The target is a DUF302 domain-containing protein from Candidatus Moranbacteria.

Target sequence: METTNYGFSKVVSLPFAEAIAKVKEVLALEGFGQLTEIDVQTKMKEKVGADMEPYVILGMCNPSLAYQALQIETEIGLLLPCNVIVYEKDGIVRIAVQKPSLMSRVVGKEALKPVVDEAEIRMLEAMENIE

Starting nanobody (VHH), numbered sequentially along the chain: QVQLQESGGGLVQAGGSLRLSCAASGTISSNNFEGWYRQAPGKERELVASITSYGITYYADSVKGRFTISRDNAKNTVYLQMNSLKPEDTAVYYCAVLDFPSRGSFSYEDYWGQGTQVTVSS

The two are predicted to dock like this:
């Protein structure tokens, strides 16, 4: 599992379409629901005429944790949902998830930290169950 | 179907304590938000404290350090311990549950208690 300041990522052995289904499945087991899906490859071809390798953005949120975060900071919706991406580059499929803890750092409210830390723990547990 | 029953309200002197209970009858899913709200006469209802099914708590600034929310899962009951009570805490207190029963979905059901009066005299 590779880590940056804003995300966790891992290479997966699944084909692209199966990786999308798998990440939705493991996240659902941890209470995360899908709110949005953007097929970036298709959108770039349709809207811009540009070719690119497969790339999808999934908007995923745990509803009780998201509701609590919205009660703490109404405008946190600008940072929701926690995006998950699945993409292929040079024949290798990767899954990356946004760090929910980024939200508390950006907003600067200590009350958010327990909420986003719980979301992050659960996302990491889900990622461990792929492969 | 979930029904919520509040208890523990009453009249108390400033500086005193009360413990509110919210007992749920029925099944609440493993993904939920439970909150205590209050409404004083002529005012908007406000969230006082909340706890999620993950055990994460939140308190409004006006009660932080004085109130504590907790859950007893065996009794299906949420408590609000109210210490150092002030006259401005006088209100009807309501418990509410937002239950998210469908895995991977934002579909929800909300349940509200009938309220319990808390009166803090100076």
């Amino acid at each position: 599992m590779e880590t940056t300041n804003y995300g966790f990522s891992k290479v997966v052995s699944l084909p692209f379409a199966e990786a999308i289904a798998k990440v939705k499945e493991v996240l659902a087991l941890e209470g995360f629901g899908q709110l949005t899906e953007i097929d970036v490859q298709t959108k770039m071809k349709e809207k811009v005429g540009a070719d690119m390798e497969p790339y999808v953005i999934l908007g995923m949120c745990n509803p009780s944790l998201a509701y609590q975060a919205l009660q703490i900071e109404t405008e946190i919706g600008l940072l929701l949902p926690c995006n998950v991406i699945v993409y292929e580059k040079d024949g290798i499929v990767r899954i990356a998830v946004q760090k929910p803890s980024l939200m508390s750092r950006v907003v600067g409210k200590e009350a958010l930290k327990p909420v986003v830390d719980e979301a992050e723990i659960r996302m990491l547990e889900a990622m461990e169950n792929i492969e | 179907q979930v029904q919520l029953q509040e208890s523990g309200g009453g009249l108390v002197q400033a500086g005193g304590s009360l413990r509110l209970s919210c007992a749920a009858s029925g099944t609440i899913s493993s993904n939920n938000f439970e909150g205590w709200y209050r409404q004083a006469p002529g005012k908007e209802r406000e969230l006082v404290a909340s706890i999620t099914s993950y055990g994460i708590t939140y308190y409004a600034d006006s009660v932080k350090g004085r109130f504590t929310i907790s859950r007893d899962n065996a009794k299906n009951t949420v408590y609000l311990q109210m210490n150092s009570l002030k006259p401005e805490d006088t209100a009807v207190y309501y418990c509410a549950v937002l239950d998210f029963p469908s895995r991977g979905s934002f579909s929800y059901e909300d349940y509200w208690g009938q309220g319990t009066q808390v009166t803090v005299s100076s």

Every structure and outcome here reflects a computational prediction of the interface, not a laboratory measurement.

The first variant combines F33W and S50N, and its predicted effect is to weaken binding greatly. In the starting design, Phe33 of CDR1 rests against the target's helical Tyr67, Gln68 and Gln71, while Ser50 of CDR2 hydrogen-bonds to the same Gln68. The variant cannot be placed reliably on the target. Both replacements are larger and may crowd the helix, though their effects cannot be separated. The starting design remains the incumbent, the best so far and the basis of the next variant.

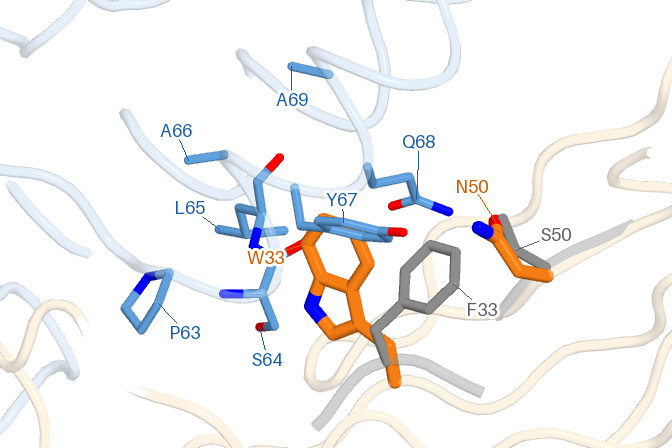
F33W and S50N overlaid on the incumbent's pose beside target residues Pro63 to Ala69, with old side chains gray, new ones orange and target residues blue. Dashes in these pictures mark polar contacts in a single prediction; the discussion ignores those that don't recur across predictions.

With F100Y and F106P applied in CDR3, predicted binding is sharply reduced. The incumbent's Phe100 lies against target Pro63 and Ser64, and its Phe106 covers a largely nonpolar patch of target Gly33, Leu35, Cys61 and Pro63. No dependable pose emerges for the variant. Proline removes an aromatic ring and constrains the loop, while tyrosine adds a hydroxyl that may lack a partner; either could be responsible.

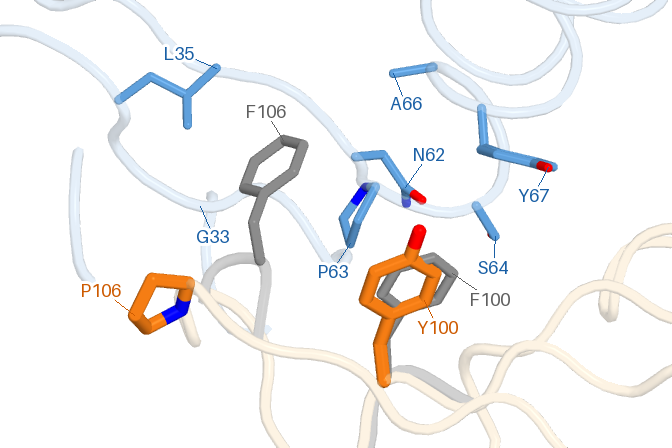
F100Y and F106P overlaid on the incumbent's pose, near target Gly33, Leu35, Pro63 and Ser64.

The CDR2 pair Y54E and Y58W seems to diminish modelled affinity severely. Binder Tyr54 hydrogen-bonds to target Asn62 and lies against Asn62, Leu65, Glu118 and Arg122, while binder Tyr58 meets target Ile72 and Ala111. The variant's placement is uncertain. Glutamate would exchange a broad ring for a negative charge near target Glu118, a plausible penalty, but the bulk of tryptophan may also count.

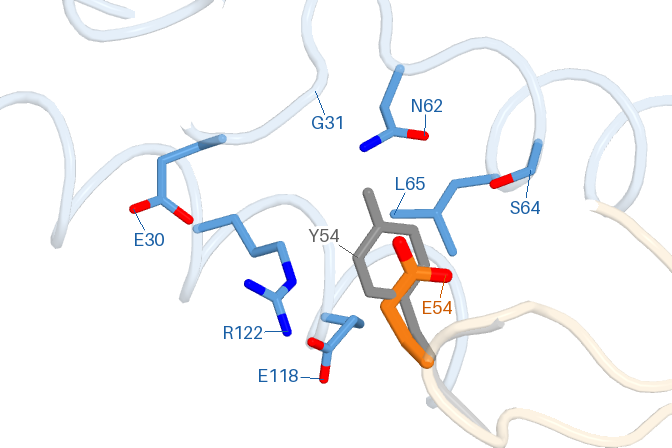
Y54E overlaid on the incumbent's pose, among target Asn62, Leu65, Glu118 and Arg122.

Checked in silico, T57A with L98H looks about even with the incumbent, and neither mutation is kept. Binder position 57 in CDR2 only grazes target Gln68, as threonine or alanine. In CDR3, His98 preserves the leucine's packing against target Tyr67 and adds a hydrogen bond to it. That bond may merely repay the cost of taking a polar ring out of water.

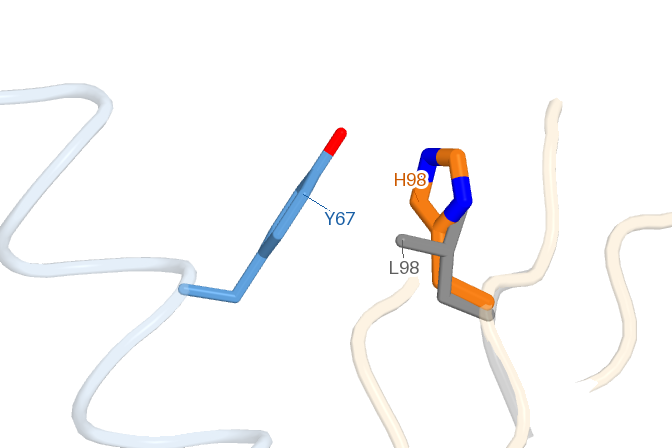
L98H beside target Tyr67.

What Y54Q and F106R are predicted to do to binding is weaken it drastically. They remove the rings that meet target Leu65 and Leu35, respectively, and leave no trustworthy pose. A charged arginine seems poorly suited to the nonpolar patch around Leu35, although this pairing cannot show which mutation costs more.

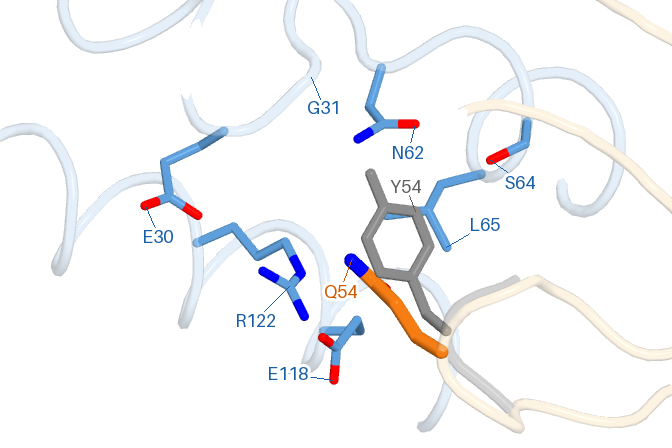
Y54Q overlaid on the incumbent's pose, among target Asn62, Leu65, Glu118 and Arg122.

With N31G and I56F in place, binding is expected to be much reduced. Asn31 of CDR1 hydrogen-bonds to target Ser64. Ile56 of CDR2 bonds through its backbone to target Gln68 and fits among Gln68, Pro114, Val115 and Glu118. The variant finds no well-defined position. Glycine forfeits the bonding side chain and may loosen its loop, and phenylalanine may be too large for the space between the target's helices.

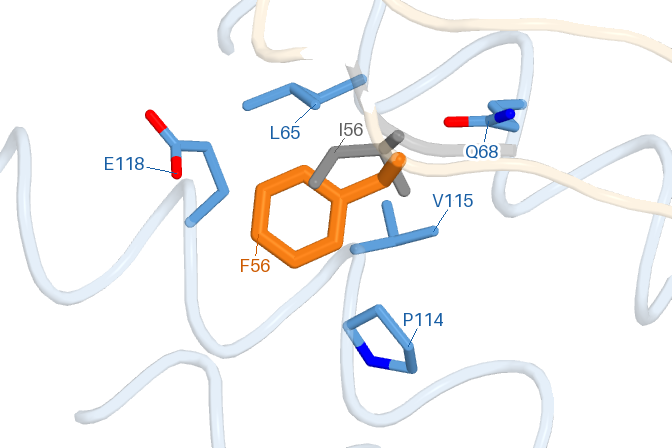
I56F overlaid on the incumbent's pose, near target Gln68, Pro114, Val115 and Glu118.

N32Y together with S102T seems to enhance predicted affinity. The contacts do not explain why: binder residue 32 in CDR1 only brushes target Ser64 before and after, and residue 102 in CDR3 has no persistent target contact in either form. An effect on loop shape is possible, but neither mutation can be credited alone. Both are carried forward in the new incumbent.

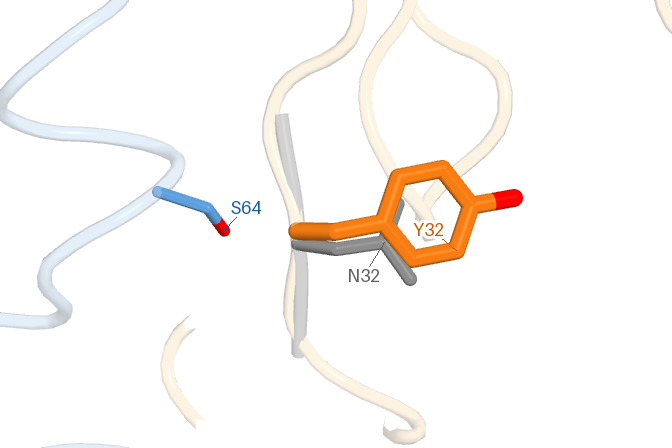
N32Y beside target Ser64.

Examined computationally, G104H looks like a step down in binding. Gly104 of CDR3 skims target Ala28, Phe32, Gly33 and Gln34, whereas histidine stays in light contact with only Gly33 and Gln34. The added side chain gains no firm packing, and the loop may need glycine's small size or backbone freedom to lie close to this surface.

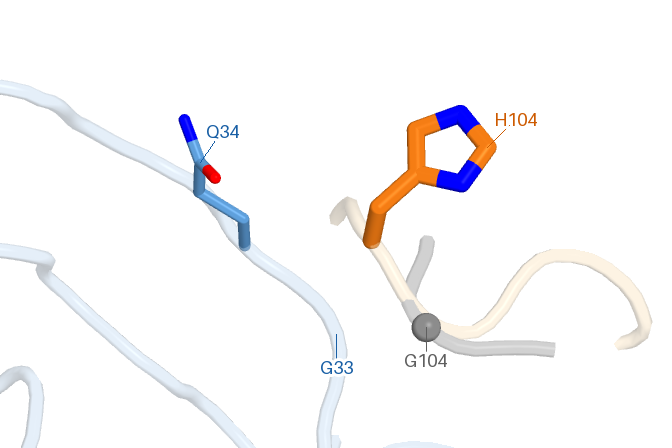
G104H near target Gly33 and Gln34, with the incumbent overlaid on the variant's pose.

The computed effect of S53H and R103Y is to weaken binding greatly. Binder position 53 in CDR2 remains in marginal contact with target Ser64. The visible change is in CDR3, where Arg103 lies against the target's helical Ala28 and Leu29, but Tyr103 meets the target's loop residue Gly31 instead. A rigid ring may be unable to follow arginine's long, flexible chain, though a contribution from His53 cannot be excluded.

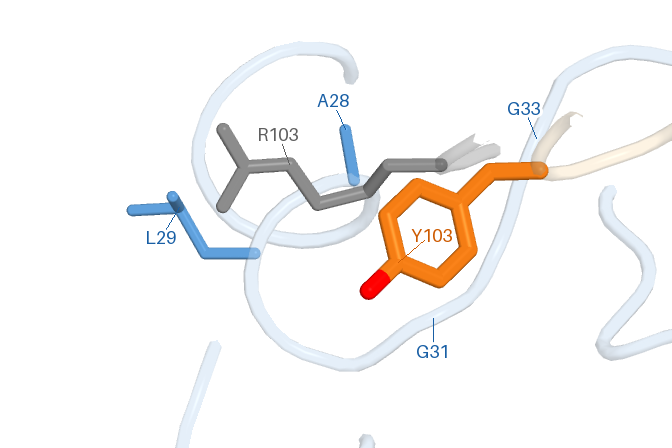
R103Y with target Ala28, Leu29, Gly31 and Gly33.

With I56T applied, predicted binding is enhanced. Threonine retains the backbone hydrogen bond to target Gln68 and the packing against target Pro114, Val115 and Glu118. Where the isoleucine side chain simply touched Gln68, the new one hydrogen-bonds to it, and binder Tyr58 now reaches that glutamine too. Threonine probably suits this mixed site because it is branched like isoleucine, offering a methyl group to nonpolar neighbours and a hydroxyl to the amide. I56T joins N32Y and S102T in the incumbent.

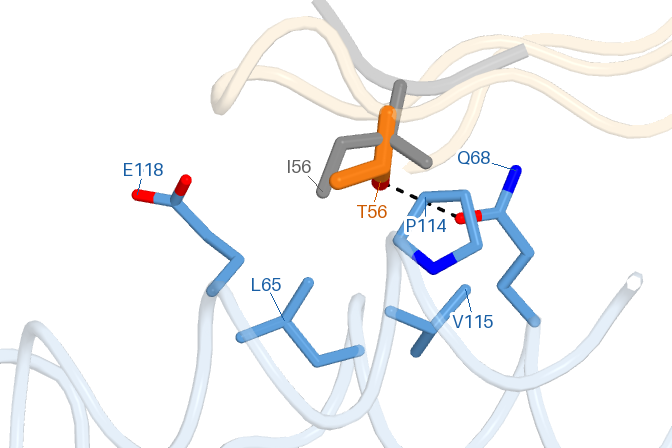
I56T among target Leu65, Gln68, Pro114, Val115 and Glu118.

At the same position, T56D appears to diminish computed affinity severely. Aspartate keeps the hydrogen bonds to target Gln68 and the contact with Pro114 and Val115, but no longer packs against Glu118. Binder Tyr58 also parts from target Gln68, and binder Phe106 from target Gly33. Repulsion from Glu118 and the cost of partly burying a carboxylate are likely causes, which suggests that hydrogen bonding alone does not satisfy this site.

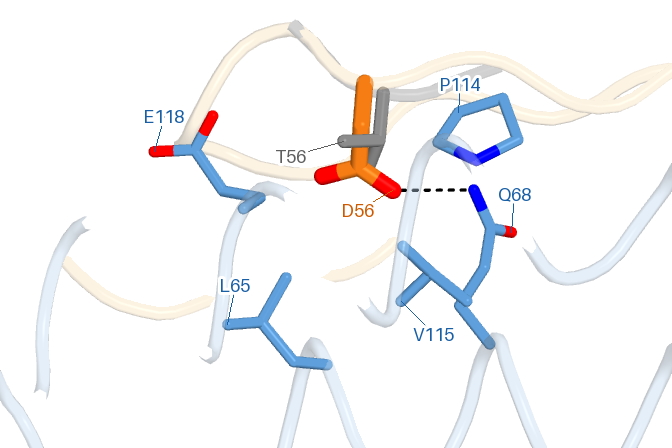
T56D among target Leu65, Gln68, Pro114, Val115 and Glu118.

Checked in silico, S50L looks like a major downgrade. Leucine cannot reproduce the hydrogen bond from binder Ser50 to target Gln68, and the complex has no reliable modelled arrangement. Together with the earlier variant containing S50N, this suggests a tight space suited to a small polar side chain.

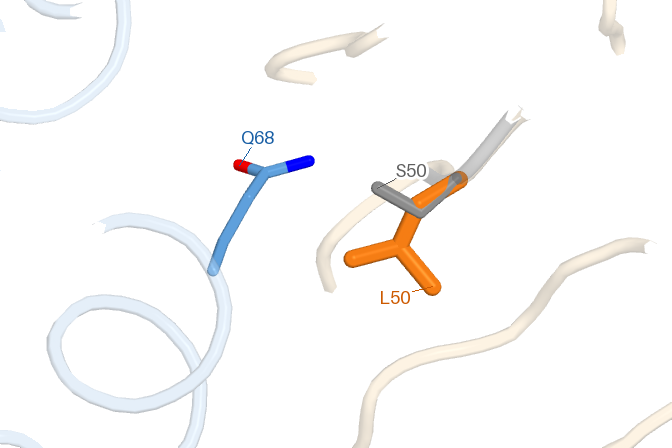
S50L overlaid on the incumbent's pose beside target Gln68.

What F33Y does to predicted binding is weaken it sharply. The binder's new tyrosine still lies against target Tyr67, Gln68 and Gln71, but the nanobody shifts on the target. In CDR3, Arg103 loses target Leu29, and Phe106 loses target Gly33 and Leu35. Accommodating an extra hydroxyl apparently moves the binder enough to disturb packing in another loop.

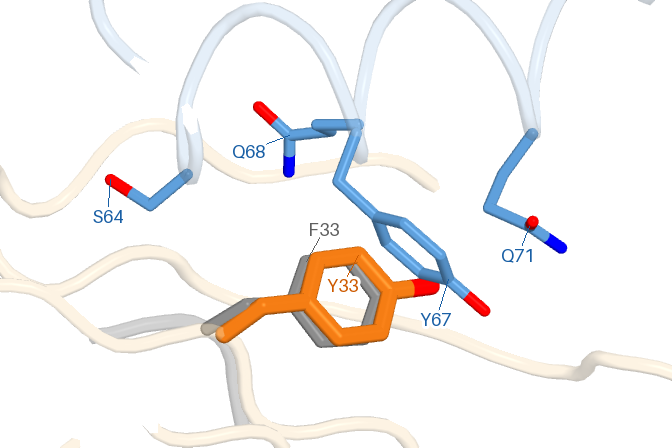
F33Y with target Ser64, Tyr67, Gln68 and Gln71.

With Y32S and L98M applied, binding is expected to be roughly maintained, and the incumbent stays. Binder Ser32 is as peripheral to target Ser64 as the tyrosine was, and Met98 takes over the packing against target Tyr67. Binder Asn31 gains contact with target Pro63 and a hydrogen bond to the backbone of Ser64. Meanwhile binder Tyr58, Arg103 and Phe106 lose target Gln68, Leu29 and Gly33, respectively. These gains and losses may cancel.

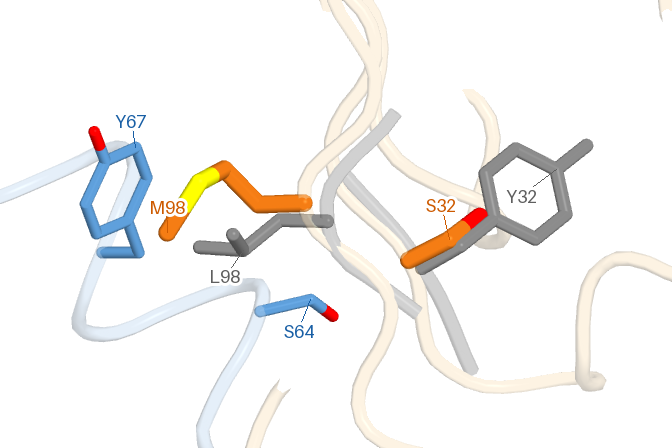
Y32S and L98M with target Ser64 and Tyr67.

Y54L seems to diminish modelled affinity greatly. Leucine still meets target Leu65, Glu118 and Arg122, but gives up both packing and hydrogen bonding with Asn62. A hydrogen bond that the incumbent's Asn31 makes to target Asn62 also disappears. Nonpolar bulk alone thus appears insufficient here, with the polar network around Asn62 the likely missing element.

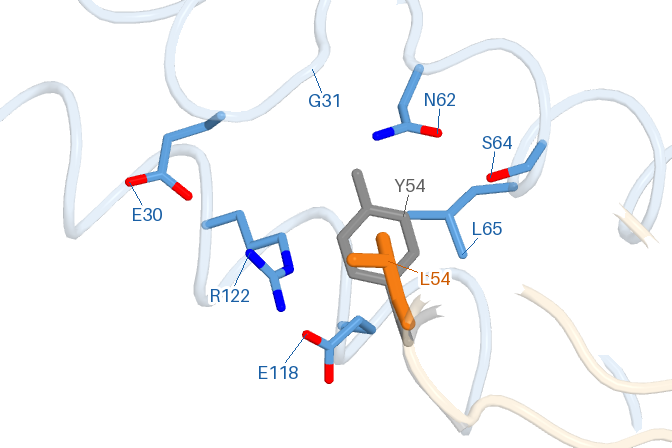
Y54L among target Asn62, Ser64, Leu65, Glu118 and Arg122.

Assessed computationally, F100R looks like a steep downgrade. The incumbent's Phe100 rests on target Pro63 and Ser64 at the start of a helix, and with arginine in its place the nanobody cannot be positioned with any certainty. An aromatic face pairs well with a proline ring, and a flexible, charged side chain is probably a poor substitute.

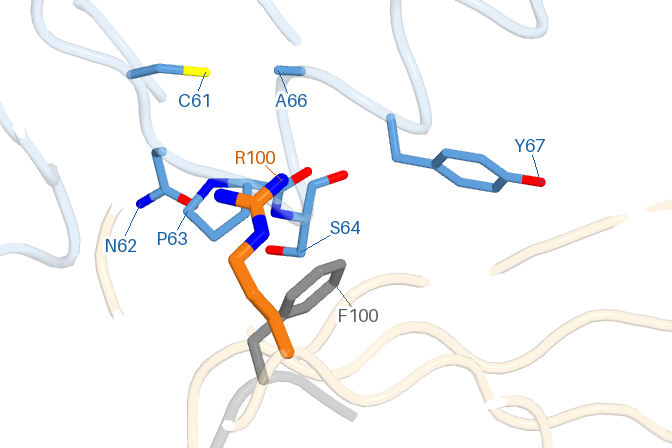
F100R overlaid on the incumbent's pose, near target Asn62, Pro63, Ser64 and Tyr67.

The predicted effect of Y54Q with T57Q is to weaken binding. Binder Gln54 hydrogen-bonds to target Asn62 and Ser64 and packs against Leu65, Glu118 and Arg122, while binder Gln57 only grazes target Gln68, as threonine does. The ring's packing against Asn62 is lost, along with the bond from binder Asn31 to that residue. The setback is smaller than with Y54L, so a polar tip may recover part of tyrosine's role, although T57Q complicates the comparison.

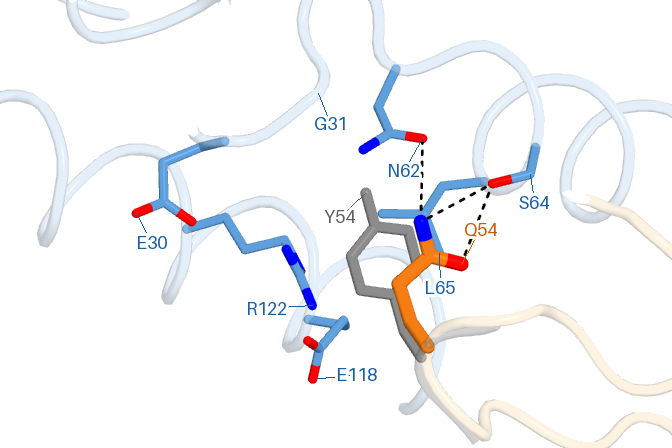
Y54Q among target Asn62, Ser64, Leu65, Glu118 and Arg122.

The best design overall is the incumbent carrying N32Y, I56T and S102T. It is predicted to bind far better than the starting nanobody, and its interface is modelled with confidence.

Final sequence: QVQLQESGGGLVQAGGSLRLSCAASGTISSNYFEGWYRQAPGKERELVASITSYGTTYYADSVKGRFTISRDNAKNTVYLQMNSLKPEDTAVYYCAVLDFPTRGSFSYEDYWGQGTQVTVSS

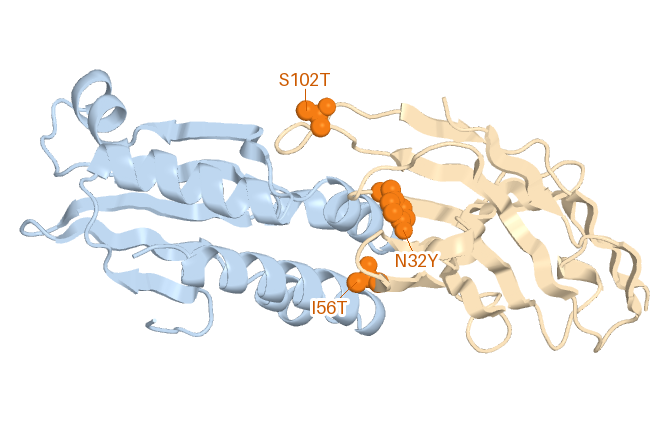
The whole final complex, with the target pale blue, the binder pale orange and the side chains of Tyr32, Thr56 and Thr102 as orange spheres.

The predictions favor a binder that surrounds target Gln68 with closely fitted, uncharged side chains. Binder Ser50 and Thr56 supply small hydroxyl-bearing partners for its amide, while Phe33, Thr52 and Tyr58 pack around it. Of the residues tried at binder position 56, threonine fares best, probably because it combines that hydrogen bond with packing on target Pro114, Val115 and Glu118. Position 54 favors tyrosine, a ring with a polar tip, which joins binder Asn31 in bonding to target Asn62. In CDR3, the preferred arrangement has phenylalanines at 100 and 106 against target Pro63 and the nonpolar patch beside it, the long chain of Arg103 along target Ala28 and Leu29, and glycine at 104.

The same predictions argue against extra bulk at binder positions 33 and 50, a negative charge at 56, a purely aliphatic side chain at 54, and arginine at 100. Replacing Arg103 or Phe106 also looks risky, although that evidence comes only from paired mutations. Binder positions 32, 57 and 98 appear more tolerant, and are the likelier places to vary the sequence without disturbing the interface.